Changing a nanobody at its interface with ribonuclease VapC

The target is ribonuclease VapC from an unclassified Sulfurimonas, possibly one domain of the protein: MALLIDTCIIIDYLRGNSKIDLSKEEILINPVVELEILQGVRNKREQKDALRLMESFGHLEYSTQCFNLAKILILRYSLSHSLKLPDALIAASCLIYDLPLWTYNTKDFAYIEGMRIYQEGNDDGK

The starting binder is a nanobody (VHH) of 114 residues: QVQLVESGGGLVQAEGSLRLSCLVSGDVQYVIFIGWYRQAPGKQREFVARINYGGVIKYADSVRGRFTISKDNSKKTLYLQMGSLQPEDTAVYYCRLLTLEDYWGQGTQVTVSS

Predicted structure:
């Protein structure tokens, strides 16, 4: 199953703080997640580890369509639900590519119509 | 003033086919998706199929392989081709256009007799 993975999960994995198994799923990231991971590393060793890990991921392009949809999501949800720019950019990729999102921050995305949130250990074959 | 008008519903025997149409009028901007939902008597409205901003199509599992969603931008019309219809497909079918606003059509009745 293919899914888009949020920054928080990858950072937690790189630091050994979680026991998640990334090999069970086809992992995709977009440029926003990639840049947030690289910005979030603490030293050159983590940077090298992050780069190597992300070589195993699928890398979605961030098209003009994704950016335009992110603008629409901000217009619809920013005032009502405090949707923030990185989350809008991530949600737009999920909607354009019809991918579930794996994130610890489910409340930041669940209100967005059409979003699917990946649940660890659940069958997402729907 | 966006308006959605469904047509093509009716009575059909099981295993039959119908094609629904949804004519979209007005100045449409900021589209997130357009799609079909349905509501059987006494049940909540449920998702059937949609086409998102990027053109990606999604179906509910209950209709996958039997229904086909499509659109014709030149005619401003969304379609739902329904095949292999069963009595459980009986419902009012609604067209939905999600933009900055949430637009719904009036619905068209589909009745599948056994």
């Amino acid at each position: 199953m293919a899914l888009l993975i949020d920054t928080c999960i990858i950072i937690d994995y790189l630091r050994g703080n979680s026991k998640i198994d990334l090999s069970k799923e086809e992992i995709l990231i977009n440029p926003v997640v990639e840049l947030e991971i690289l910005q979030g590393v603490r030293n050159k060793r983590e940077q090298k580890d992050a780069l190597r890990l992300m070589e195993s991921f699928g890398h979605l392009e961030y098209s003009t369509q994704c950016f335009n949809l992110a603008k629409i999501l901000i217009l619809r949800y920013s005032l009502s639900h405090s949707l923030k720019l990185p989350d809008a950019l991530i949600a737009a990729s999920c909607l354009i590519y019809d991918l579930p999102l794996w994130t610890y921050n489910t409340k930041d995305f669940a209100y967005i119509e059409g979003m699917r949130i990946y649940q660890e250990g659940n069958d997402d074959g729907k | 003033q966006v308006q959605l008008v469904e047509s093509g519903g009716g009575l059909v025997q099981a295993e039959g086919s119908l094609r629904l149409s949804c004519l979209v009028s007005g100045d449409v901007q900021y589209v997130i998706f357009i799609g079909w939902y349905r509501q059987a008597p006494g049940k909540q409205r449920e998702f059937v199929a949609r086409i998102n901003y990027g053109g990606v199509i999604k179906y509910a599992d209950s209709v996958r392989g039997r229904f086909t969603i499509s659109k014709d931008n030149s005619k401003k019309t969304l379609y739902l081709q329904m095949g292999s219809l069963q009595p459980e497909d009986t419902a009012v079918y609604y067209c939905r256009l999600l933009t900055l606003e949430d637009y719904w059509g009036q619905g068209t009745q589909v009745t599948v007799s056994s």

The site on the target is mostly helical. It offers the hydrophobic residues L69, I72, L73, L75, L95 and I96, along with Q65, N68, R76 and Y77, while loops add D98, E113, G114 and R116. All three of the nanobody's binding loops, CDR1 to CDR3, reach this surface. Residues are numbered sequentially along each chain, with no antibody numbering scheme.

Every structure and every shift in binding here is computed, and none is measured. Each mutant is made from the best design so far, called the baseline, and compared with it.

1. The binder's I32, in CDR1, rests against the target's L69 and I72. What does I32L do to the predicted strength of the complex? It strengthens it, and the mutant becomes the baseline. L32 touches only I72, so the contacts don't explain the gain. Leucine is just as hydrophobic but branches farther from the backbone, which may suit these surroundings.

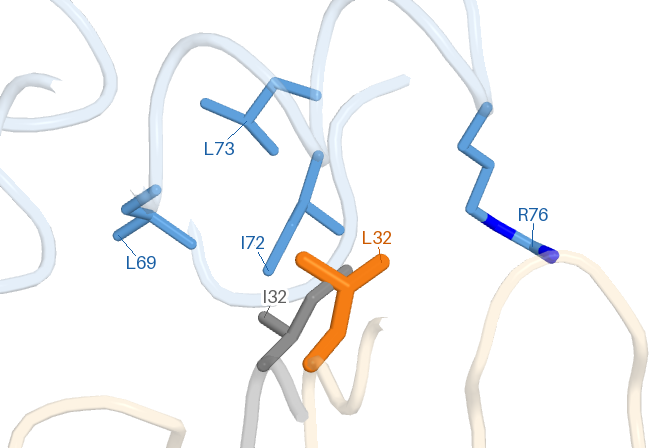
I32L near the target's L69, I72, L73 and R76, with the old side chain in gray, the new one in orange and target residues in blue. These views use one predicted model apiece and draw its polar contacts as dashes; some don't hold up in repeat predictions, and the text doesn't count them.

2. In CDR3, the binder's L98 lies against the target's R76 and E113. How does predicted binding shift, if at all, with L98I? It doesn't shift appreciably, so the baseline stays. I98 keeps E113 but loses R76, which forms a salt bridge with the binder's D102. That pairing may offset the lost packing.

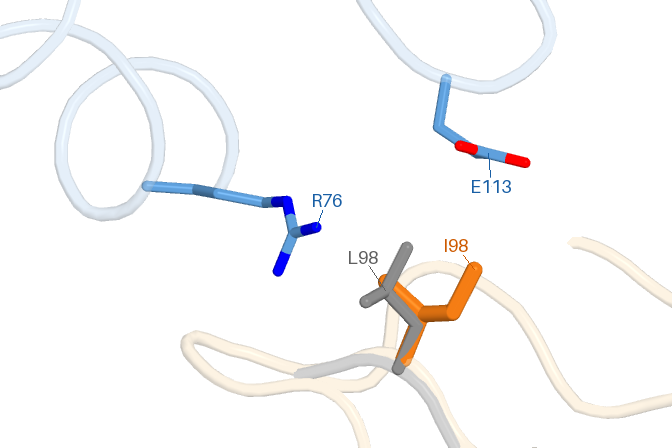
L98I beside the target's R76 and E113.

3. The binder's Y53, in CDR2, spreads across the target's Q65, N68, L69 and I72. What does Y53R do to predicted affinity? It lowers it sharply, and the change is dropped. The mutant cannot be placed reliably on the target, so its contacts are unknown. A flexible, charged arginine is probably a poor substitute for an aromatic ring on this partly hydrophobic stretch of helix.

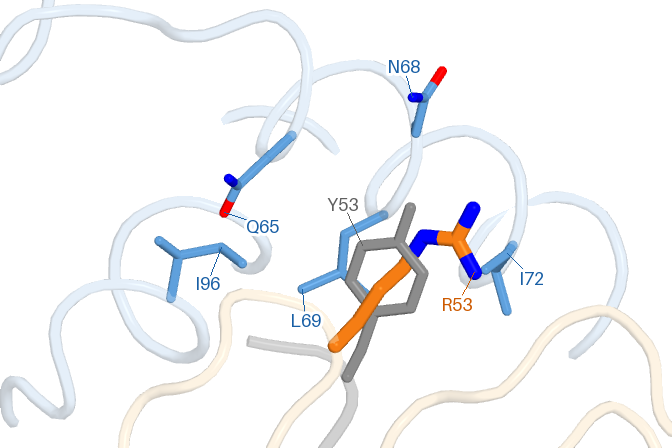
Y53R with the target's Q65, N68, L69, I72 and I96.

4. Also in CDR2, N52 hydrogen-bonds to the backbone of the target's L95, and V56 touches the target's D98. What does N52V+V56T do to the modelled strength of the complex? It strengthens it, and both changes enter the baseline. V52 nestles against L95, while T56 touches the target's I96 and hydrogen-bonds to its backbone. The binder's L32 also reaches the target's L73, and its Y53 gains a hydrogen bond to N68. A nonpolar group beside leucine and a hydroxyl beside backbone both make chemical sense, but neither change can be credited alone.

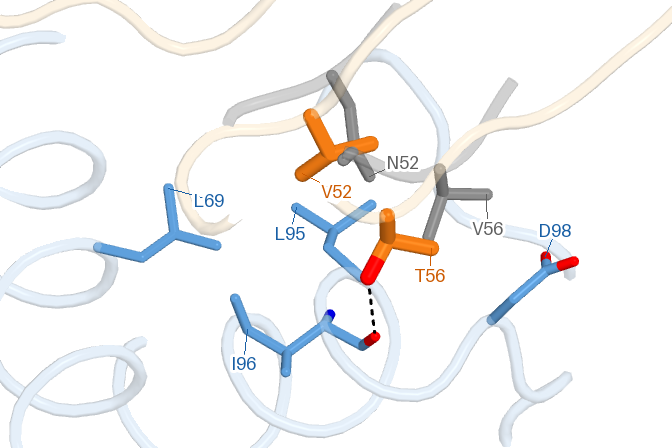
N52V+V56T near the target's L69, L95, I96 and D98.

5. The binder's T56 holds that bond to the target's I96, and R96 in CDR3 forms a salt bridge with the target's E113. Which way, if any, does computed binding move with T56I+R96N? It moves downward, and the pair is set aside. I56 has no hydroxyl and only grazes I96 and D98, while N96 finds no lasting partner. New salt bridges join the binder's R50 to E113 and its D102 to the target's R76, apparently without making up the loss. Either change could be responsible.

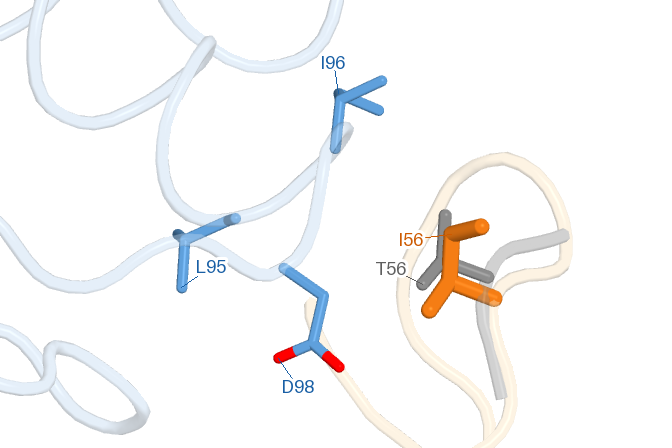
T56I beside the target's L95, I96 and D98.

6. In the baseline, the binder's R96 still pairs with the target's E113. What does R96N alone do to expected affinity? It leaves it about unchanged, and the baseline stands. N96 again makes no lasting contact, but other binder residues may compensate: Y37 hydrogen-bonds to E113, F33 meets the target's L95, and D102 pairs with R76. The salt bridge from R96 thus looks dispensable, which points to T56I as the likely cost in mutant 5.

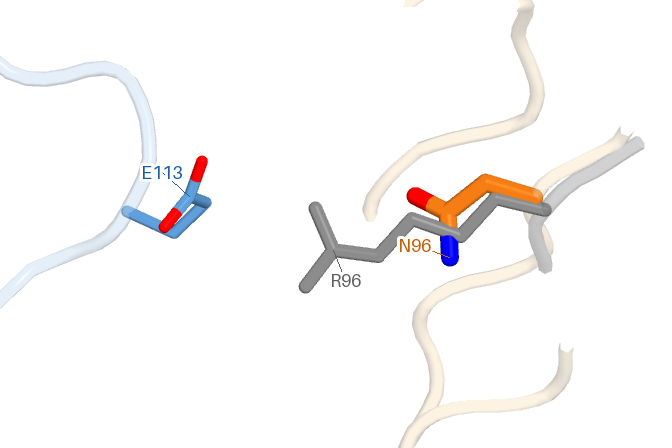
R96N beside the target's E113.

7. The binder's F33, in CDR1, covers the target's E113 and G114, while G54 in CDR2 just brushes the target's Q65. How does F33S+G54Q affect the predicted strength of the complex? It weakens it greatly, and neither change is kept. S33 hydrogen-bonds to E113, and Q54 still only brushes Q65. The binder's L32 gains contact with the target's Y77 and E113, and R50 pairs with E113. However, the binder's Y53 and T56 lose their hydrogen bonds, and its L98 leaves the target's R76. Removing a large ring or replacing a flexible glycine could each unsettle the loops, and this mutant cannot separate the two.

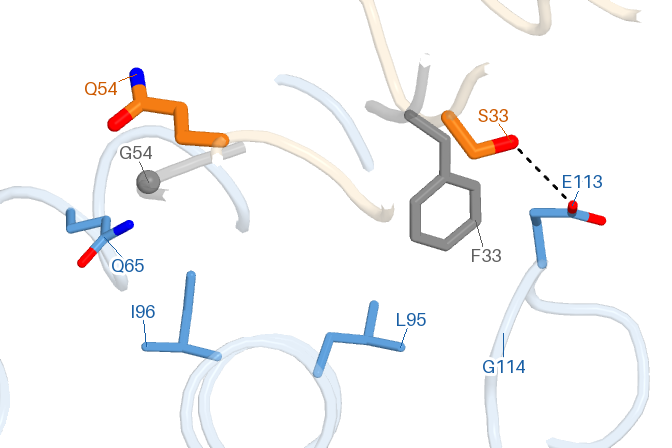
F33S+G54Q with the target's Q65, L95, I96, E113 and G114.

8. The binder's L32 now sits against the target's L69 and L73. How does modelled binding shift with L32I, which restores the starting residue? It shifts upward, giving a new baseline. I32 reaches the target's L69, I72, L73 and R76. The binder's R50 gains a hydrogen bond to the backbone of the target's G114, while F33 loses touch with that glycine. Since mutant 1 favors the opposite swap, the better shape here seems to depend on context, perhaps on how N52V+V56T seats the binder.

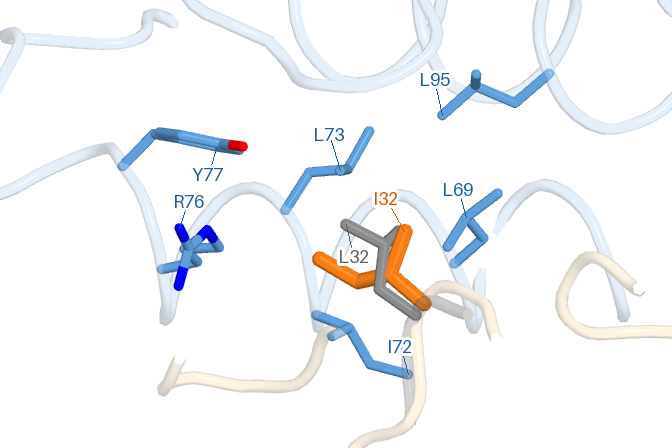
L32I among the target's L69, I72, L73, R76, Y77 and L95.

9. The binder's K58, in CDR2, forms a salt bridge with the target's D98 and also lies against the target's R116, a like charge. What does K58R do to computed affinity? It raises it, and R58 joins the baseline. The contacts are the same as before, so they don't account for the gain. Arginine's flat, spread-out charge may pair better with aspartate and stack more comfortably beside another arginine.

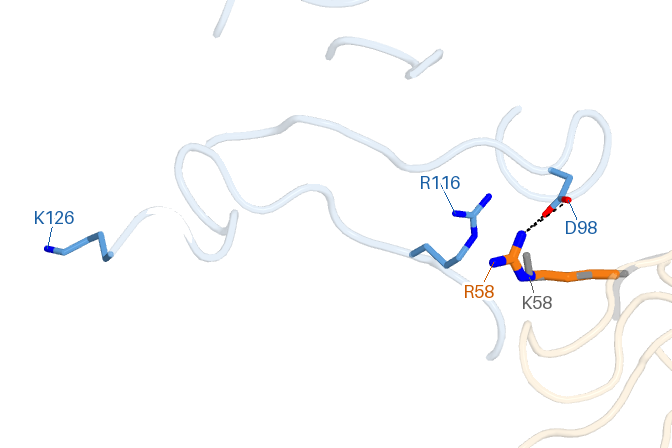
K58R near the target's D98, R116 and K126.

10. In CDR3, the binder's L100 leans on the target's L75 and R76, and its backbone hydrogen-bonds to R76. What does L100R do to the expected strength of the complex? It weakens it, so leucine stays. R100 keeps the backbone bond and the contact with L75 but no longer lies against R76. Repulsion between the two positive side chains is a plausible reason.

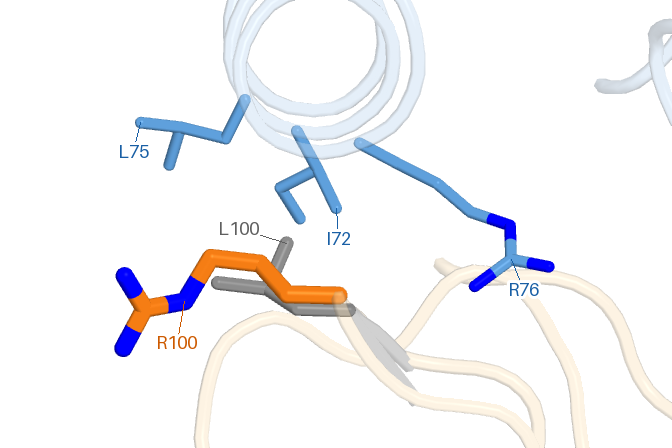
L100R beside the target's I72, L75 and R76.

11. The binder's R50, in CDR2, touches the target's G114 and hydrogen-bonds to its backbone. Does predicted binding shift with R50K? It shifts downward, and the change is discarded. K50 only skims G114, and the hydrogen bond is gone. Because the charge is preserved, arginine's reach and hydrogen-bonding geometry are probably what count here.

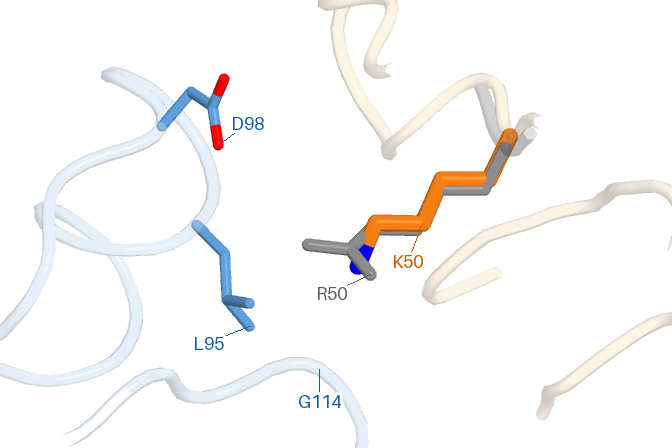
R50K near the target's L95, D98 and G114.

12. The binder's L98 still lies against the target's R76 and E113. What does L98I do to modelled affinity on the present baseline? It leaves it much the same, and L98 is retained. I98 makes only faint contact with either residue, while the backbone of the binder's E101 gains a hydrogen bond to R76. As in mutant 2, another part of CDR3 seems to make up for looser packing.

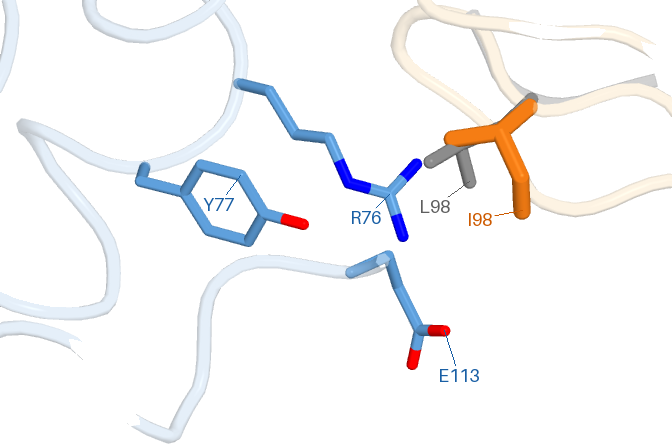
L98I with the target's R76, Y77 and E113.

13. The binder's Q29, in CDR1, has no persistent contact with the target. What does Q29E do to the computed strength of the complex? Nothing notable, and the baseline is unchanged. E29 finds no partner either, so the added negative charge is presumably too far from the target to matter.

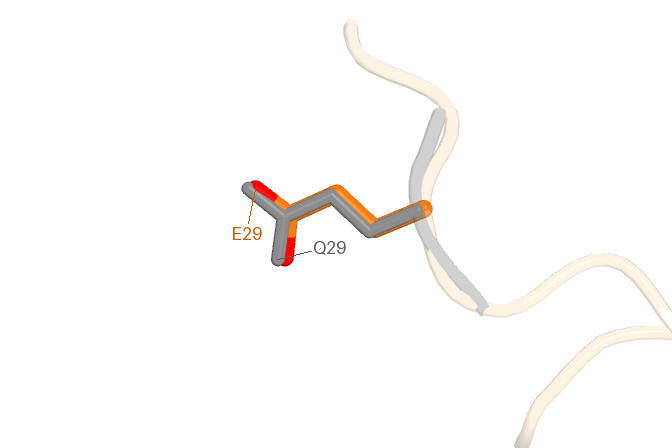
Q29E, with no target residue close enough to be drawn.

14. The binder's R58 lies against the target's D98 and R116, forming a salt bridge with D98. How does expected binding shift with R58L? It shifts far downward, so arginine stays. L58 still touches D98 but loses the salt bridge and the contact with R116, and the binder's R50 no longer rests against the target's G114. Pairing with D98, which both lysine and arginine manage, appears to be worth much more than escaping the like charge of R116.

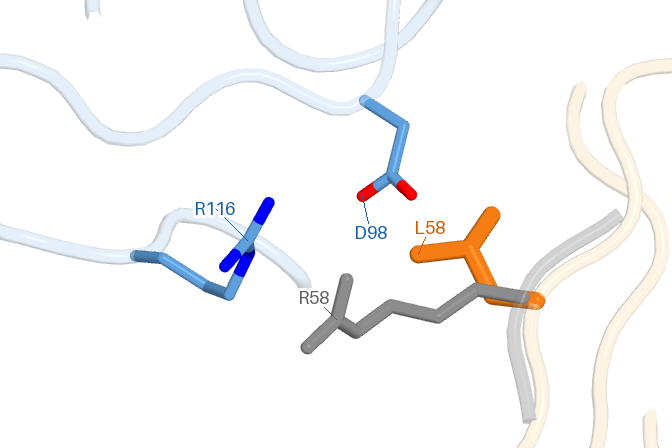
R58L beside the target's D98 and R116.

15. The binder's D102, in CDR3, makes only glancing contact with the target's R76. What does D102Q do to predicted affinity? It lowers it, and the change is not adopted. Q102 grazes R76 in the same way, and the binder's Y37 gains a hydrogen bond to the target's E113, so the contacts don't explain the drop. Aspartate may attract R76 from a distance, an idea consistent with their salt bridge in mutants 2, 5 and 6.

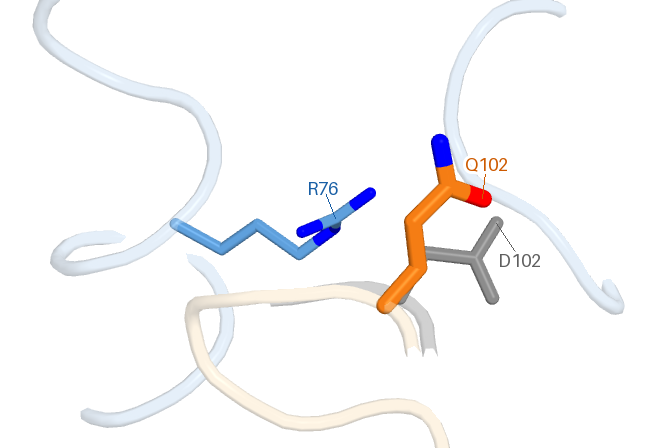
D102Q near the target's R76.

16. The binder's V52 sits against the target's L95. What does V52F do to the modelled strength of the complex? It weakens it severely, and valine remains. F52 touches L95 and extends to the target's G114, but the binder's R50 loses both its hydrogen bond and its packing there. The binder's R58 also fits less closely against the target's D98. The ring probably crowds out a useful neighbor in a space suited to a small side chain.

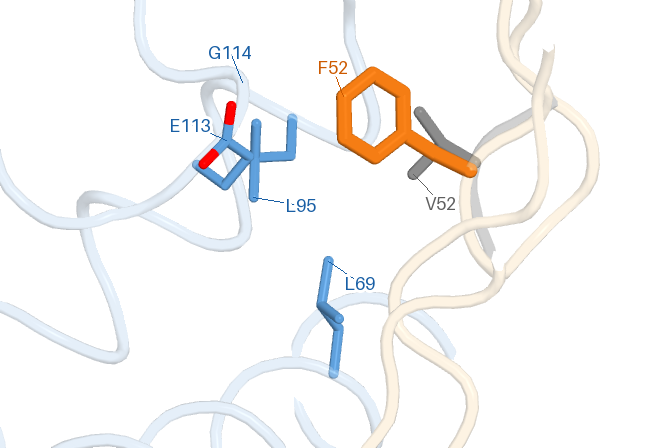
V52F among the target's L69, L95, E113 and G114.

The best design overall is mutant 9, which differs from the start by N52V+V56T+K58R, position 32 having returned to isoleucine. It is predicted to bind far better than the starting nanobody, and its interface is modelled with confidence.

Its sequence is: QVQLVESGGGLVQAEGSLRLSCLVSGDVQYVIFIGWYRQAPGKQREFVARIVYGGTIRYADSVRGRFTISKDNSKKTLYLQMGSLQPEDTAVYYCRLLTLEDYWGQGTQVTVSS

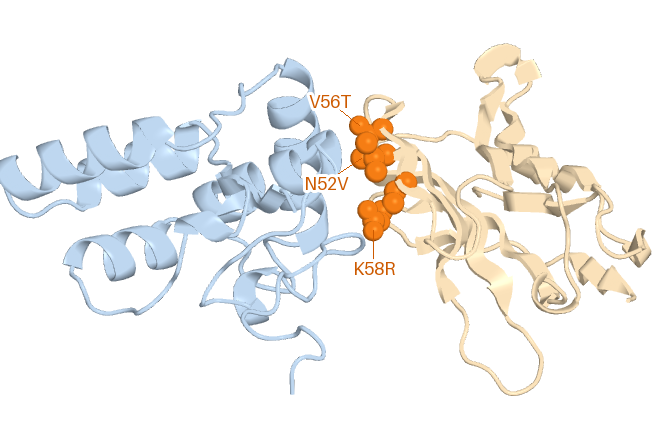
The whole final complex, with the target in pale blue, the binder in pale orange and the side chains that differ from the start as orange spheres.

What does this target want from a binder? The predictions favor hydrophobic and aromatic cover for its helical surface from Q65 to R76. The binder's Y53 supplies a ring and a hydrogen bond to the target's N68, while position 32 takes a branched aliphatic residue, isoleucine in the final context. L100 covers the target's L75 and R76, helped by backbone hydrogen bonds from T99 and L100 to R76. The binder's Y30 also rests on this helix, though it is never varied.

Around the target's L95 and I96, the predictions favor a small nonpolar residue at binder position 52 together with a threonine at 56 that can bond to the backbone. On the target's loops they favor arginines: R50 for the backbone of G114 and R58 for D98. A negative charge at binder position 102, near the target's R76, also seems helpful.

The changes to avoid, by these predictions, are arginine at binder position 53 or 100, a bulky ring at 52, lysine at 50, loss of charge at 58 or 102, F33S+G54Q as a pair and probably isoleucine at 56. Q29E, R96N and L98I each appear tolerated, with no predicted gain.